Fitting a minibinder to the surface of HpaR

How does a small protein hold on to a surface where charged and greasy side chains lie side by side? Covering hydrocarbon is generally favorable, but taking water away from a nearby charge has a price. That was the problem posed by an arginine-rich, mostly helical site on HpaR, the homoprotocatechuate degradation operon regulator from Alphaproteobacteria.

The target sequence was: MAHDDTAPRGNGGPPATSRSLPIALLRAREAVMGNFRPMLADFDVTEQQWRVMRVLSEAGRLDASDLAARASILAPSLTRILKTLEDRAWVQRERDASDGRRSWLALTRSGHGLIAEVAPRSREIYDTIERRFGAERVETLLDLLNELGDAMRRD

The starting binder, 65 residues long, was: SEEEQAARDAAFAQFLLDNYDAIMNGDLDLTQDQFIEVPKVVLRYADRGEEIPGKVMDILEEVVR

Every structure and every change in binding here came from computation, not measurement. Each mutant was made from the best design so far, which I will call the template.

The first mutant changed binder Leu43 to Gln, and the prediction was that it would bind far less strongly. In the template, this leucine in the second helix rested against the target's Leu26, Arg27 and Glu30. The mutant could not be placed reliably on HpaR. Plausibly, a polar amide was a poor partner for a leucine and the hydrocarbon stems of charged residues.

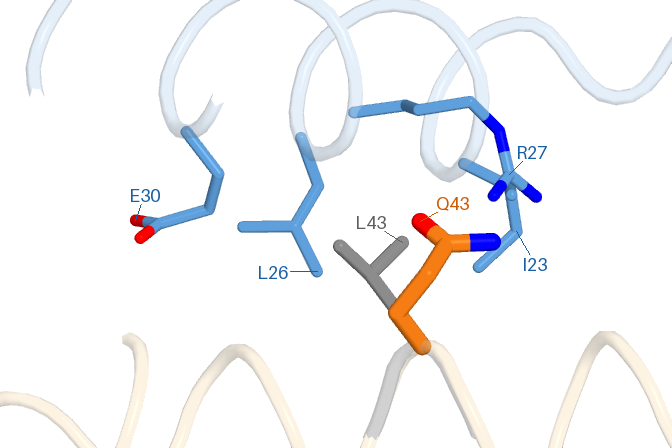
Leu43 to Gln, laid onto the earlier pose near target Ile23, Leu26, Arg27 and Glu30, with the old side chain gray, the new one orange and target residues blue. The close-ups each come from a single predicted structure, whose polar contacts are dashed; the text follows the consensus of the predictions, so the two can differ.

Changing Phe35 to Gln and Pro39 to Ile, both in the binder's second helix, was predicted to reduce affinity relative to the template. The phenylalanine had leaned on target Gln48 and the proline on target Glu30. No dependable complex emerged, and either substitution could have been responsible.

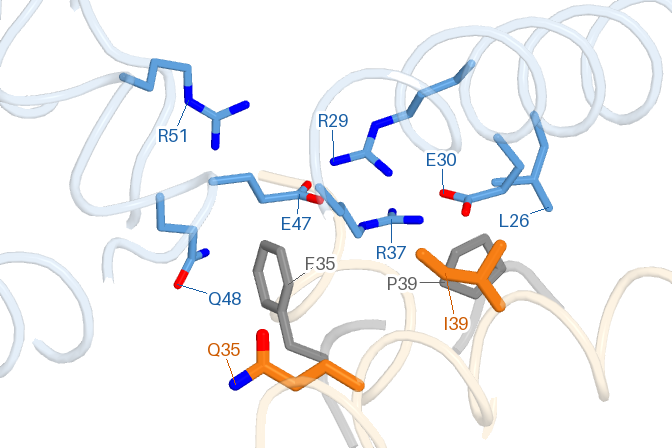
Phe35 to Gln and Pro39 to Ile, with target residues including Glu30, Glu47 and Gln48.

With Leu43 to Arg and Asp47 to Ala, the binder's modelled grip was far worse. This pair removed both the leucine's packing and a salt bridge from binder Asp47 to target Arg27, and left the binding geometry uncertain. Putting a positive charge near Arg27 while taking away its acidic partner was a likely source of trouble.

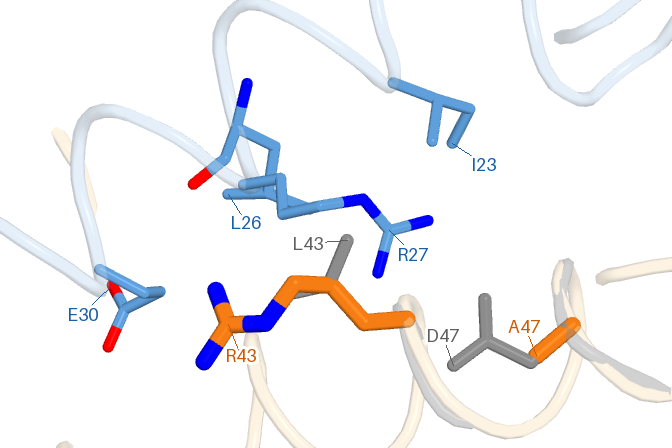
Leu43 to Arg and Asp47 to Ala, overlaid on the earlier pose beside target Leu26, Arg27 and Glu30.

Val63 to Ala together with Arg65 to Leu was expected to leave the binder holding more tightly. Position 63, in the third helix, only grazed the target before and after. At the binder's tail, the arginine had lain against target Ser72. The leucine settled against target Arg29 instead, taking over that contact from binder Val64, and kept the backbone hydrogen bond to target Arg51. Shedding a positive charge among arginines may have helped, although neither substitution was tested alone. This mutant became the template.

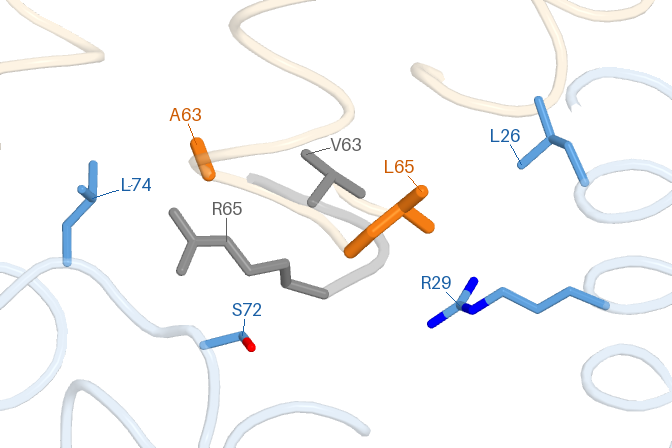
Val63 to Ala and Arg65 to Leu, with target Leu26, Arg29, Ser72 and Leu74.

After the binder substitutions Asp47 to Gly and Val64 to Ala, computed binding deteriorated sharply. The valine had by then only brushed target Arg51, whereas the aspartate had paired with target Arg27. Loss of that pairing, or glycine's tendency to loosen a helix, could explain the result, but there was no trustworthy structure to inspect.

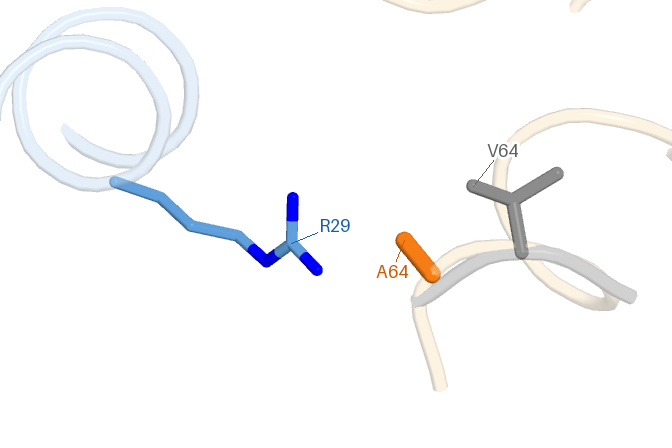
Val64 to Ala, beside target Arg29.

When binder Asn25 was changed to Lys, the calculation indicated that it would bind more strongly. Both side chains, in the first helix, made only glancing contact with target Pro76, so the contacts did not explain the gain. The lysine was carried forward.

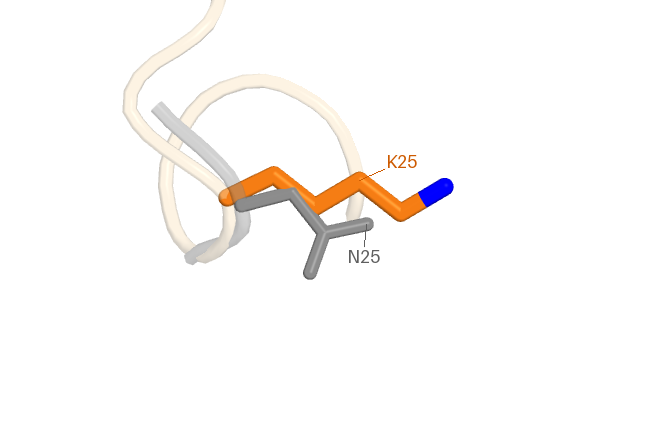
Asn25 to Lys, with no target residue near enough to be drawn.

Binder Asp47 to Leu, compared with this new template, was predicted to reduce affinity greatly. The salt bridge gave way to faint contact with target Thr17 and Arg27. Farther off, hydrogen bonds disappeared between binder Asp29 and target Ser77, and between the backbone of binder Val64 and target Arg51. Since leucine suits helices well, this single substitution suggested that the missing charge mattered.

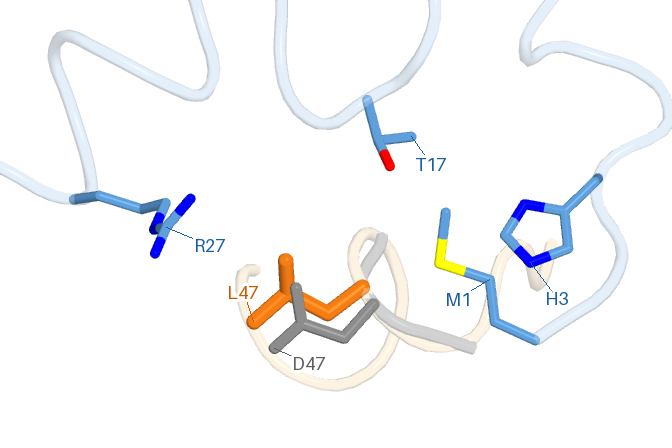
Asp47 to Leu, with target Met1, His3, Thr17 and Arg27.

With Leu60 to Lys and Leu65 to Tyr, the binder was computed to grip much worse. The lysine, in the third helix, still met target Leu26, but the tyrosine gave up the tail's packing on target Arg29 and its backbone bond to Arg51. Binder Glu62 gained contact with target Leu74, while binder Asp29 lost its bond to target Ser77 and binder Phe35 left target Glu47. A charge against a leucine and a bulky ring at the tail could each have been costly.

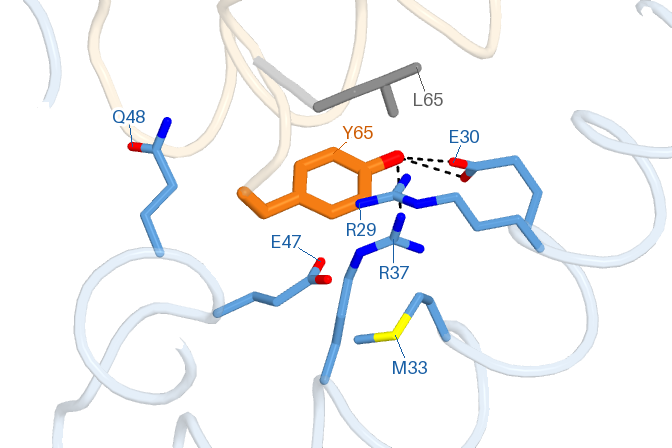
Leu65 to Tyr, with the old binder laid onto the new pose near target residues including Arg29, Met33 and Gln48.

Leu65 to Phe alone was expected to leave the binder attached far less tightly. Locally, things looked comfortable: the ring kept the contacts with target Arg29 and Arg51 and also reached Leu26. Yet binder Asp29 again lost its bond to target Ser77, and binder Phe35 its contact with target Glu47. Perhaps accommodating the larger side chain disturbed the fit elsewhere.

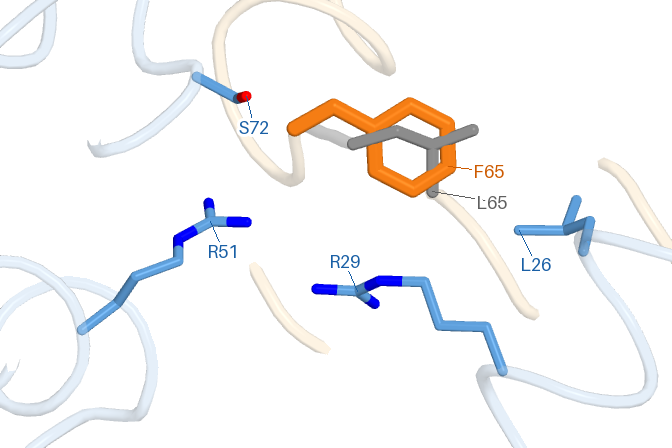
Leu65 to Phe, among target Leu26, Arg29, Arg51 and Ser72.

Following Leu43 to Val and Asp47 to Glu in the binder, predicted binding fell steeply. The glutamate still bridged to target Arg27, and the valine still touched target Leu26 and Arg27, but it no longer reached Glu30. The hydrogen bond to target Ser77 also went. Both substitutions conserved chemical character, so length and shape seemed to matter at one or both positions.

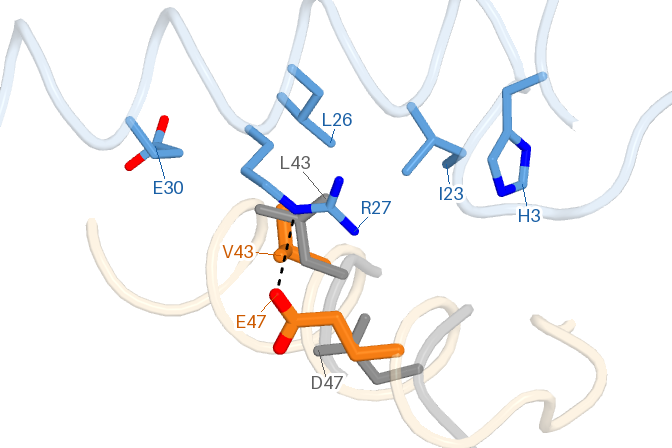
Leu43 to Val and Asp47 to Glu, with target residues including Leu26, Arg27 and Glu30.

If binder Val64 became Phe, the prediction ran, it would bind much less strongly. This third-helix position traded its backbone bond to target Arg51 for packing against target Arg29, a contact that binder Leu65 lost. The binder's loop also lost hydrogen bonds, from Gly26 to target Arg80 and from Asp29 to target Ser77. The ring may have competed with its neighbor for the same surface.

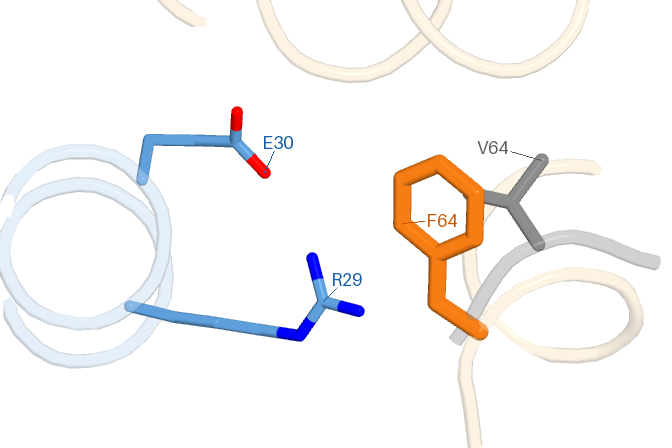
Val64 to Phe, near target Arg29 and Glu30.

Met24 to Leu with Val41 to Ala was predicted to enhance the binder's affinity over the template. Position 24, in the first helix, skimmed target Leu74 either way, and position 41, in the second, had no lasting contact with HpaR. An effect on the binder's own fold was conceivable, but the interface offered no explanation. Both substitutions joined the template.

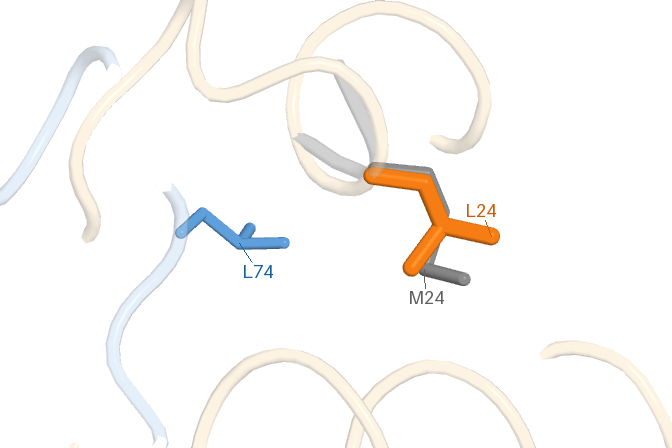
Met24 to Leu, beside target Leu74.

With Ile36 to Phe, in the second helix, the binder's modelled hold was far weaker. The ring still lay against target Arg37, but the binder shifted. Its Glu62 picked up target Leu74, while its Gln32 came off target Thr46 and its loop lost the hydrogen bonds to target Ser77 and Arg80. The extra bulk apparently did not fit the earlier arrangement.

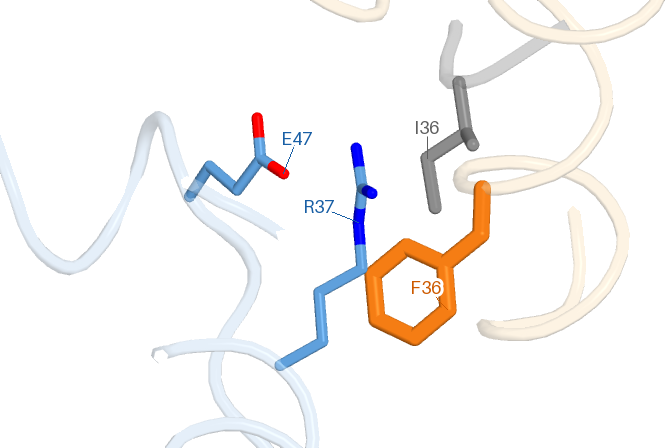
Ile36 to Phe, with target Arg37 and Glu47.

Gly26 to Glu was expected to leave the binder much more loosely bound. An acid near target Arg80 might sound attractive, but the glutamate lay against target Pro76, and the backbone bond that glycine had made to Arg80 was gone. So were the bonds to target Ser77 and from binder Val64 to target Arg51, along with binder Phe35's contact with target Glu47. Glycine may have allowed a loop shape that glutamate could not easily adopt.

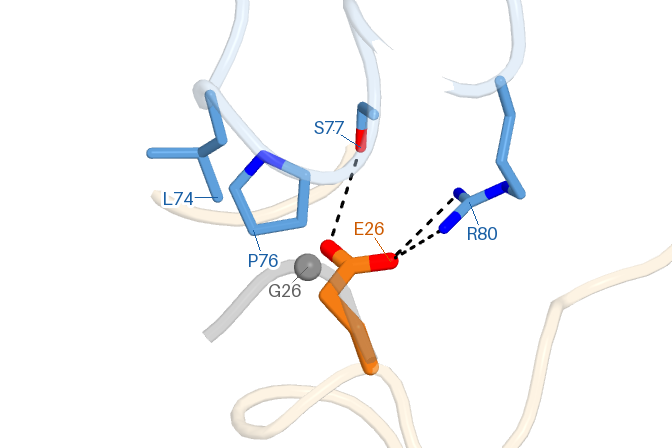
Gly26 to Glu, with target Leu74, Pro76, Ser77 and Arg80.

After Asp29 to Gly and Leu43 to Lys in the binder, computed binding deteriorated greatly. The loop aspartate had supplied a hydrogen bond to target Ser77 and a salt bridge to Arg80, which glycine has no side chain to make. The lysine presumably put positive charge near target Arg27, where leucine had packed. No convincing placement was found, and the two effects could not be separated.

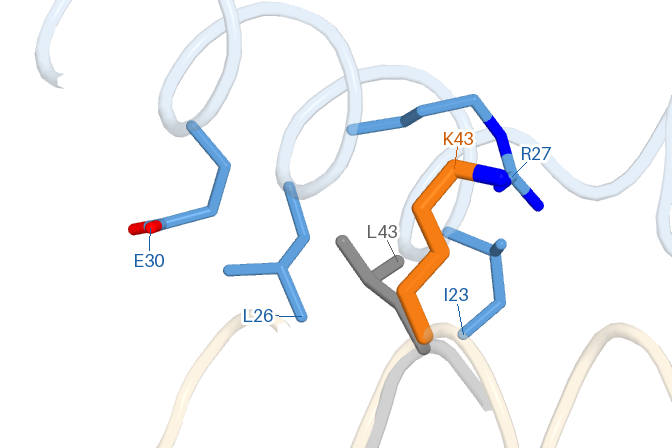
Leu43 to Lys, superimposed on the earlier pose near target Leu26, Arg27 and Glu30.

When binder Ile36 was changed to Val, the prediction was that it would bind about as strongly as the template. Valine kept the contact with target Arg37, suggesting that isoleucine's extra carbon contributed little. The template retained isoleucine.

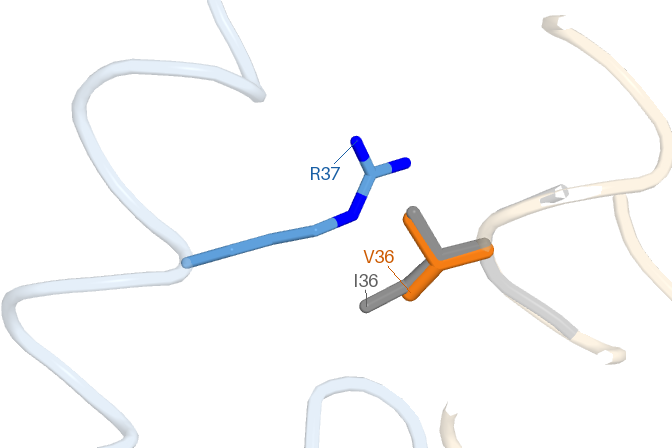
Ile36 to Val, beside target Arg37.

The best design overall therefore carried Met24 to Leu, Asn25 to Lys, Val41 to Ala, Val63 to Ala and Arg65 to Leu. It was predicted to bind far better than the starting binder, and its interface was modelled with confidence.

Its sequence was: SEEEQAARDAAFAQFLLDNYDAILKGDLDLTQDQFIEVPKAVLRYADRGEEIPGKVMDILEEAVL

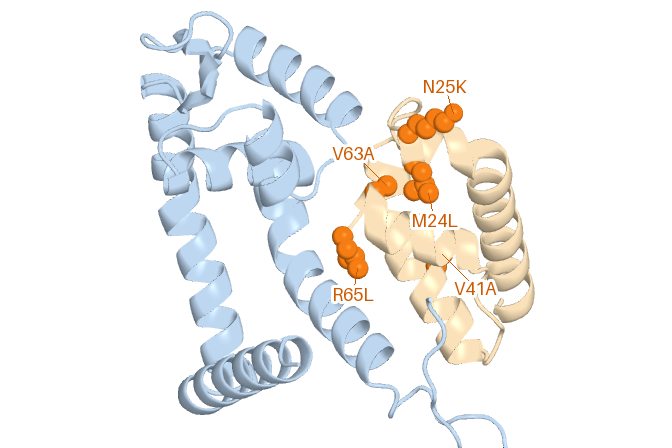
The whole final complex, with the target pale blue, the binder pale orange and the side chains that differ from the start as orange spheres.

So what did HpaR want from a binder? Along the binder's second helix, the predictions favored Leu43 against target Leu26, Arg27 and Glu30, with Asp47 alongside to pair with Arg27. They accepted either isoleucine or valine at position 36, against target Arg37. Binder Phe35, Pro39, Val42, Ala46 and Leu60 supplied further nonpolar packing, though none was tested alone. In the binder's loop, the favored arrangement had Gly26 offering its backbone to target Arg80, and the acidic Asp29 engaging target Ser77 and Arg80. At the tail, it had binder Leu65 against target Arg29 and the backbone of binder Val64 bonded to target Arg51.

The predictions argued against aromatic rings at binder positions 36, 64 and 65, polar or charged replacements for Leu43, removal of the acid at 47, and glutamate at 26. The predicted gains came from substitutions at the edge of the interface or away from it, with the central packing and salt bridges left in place.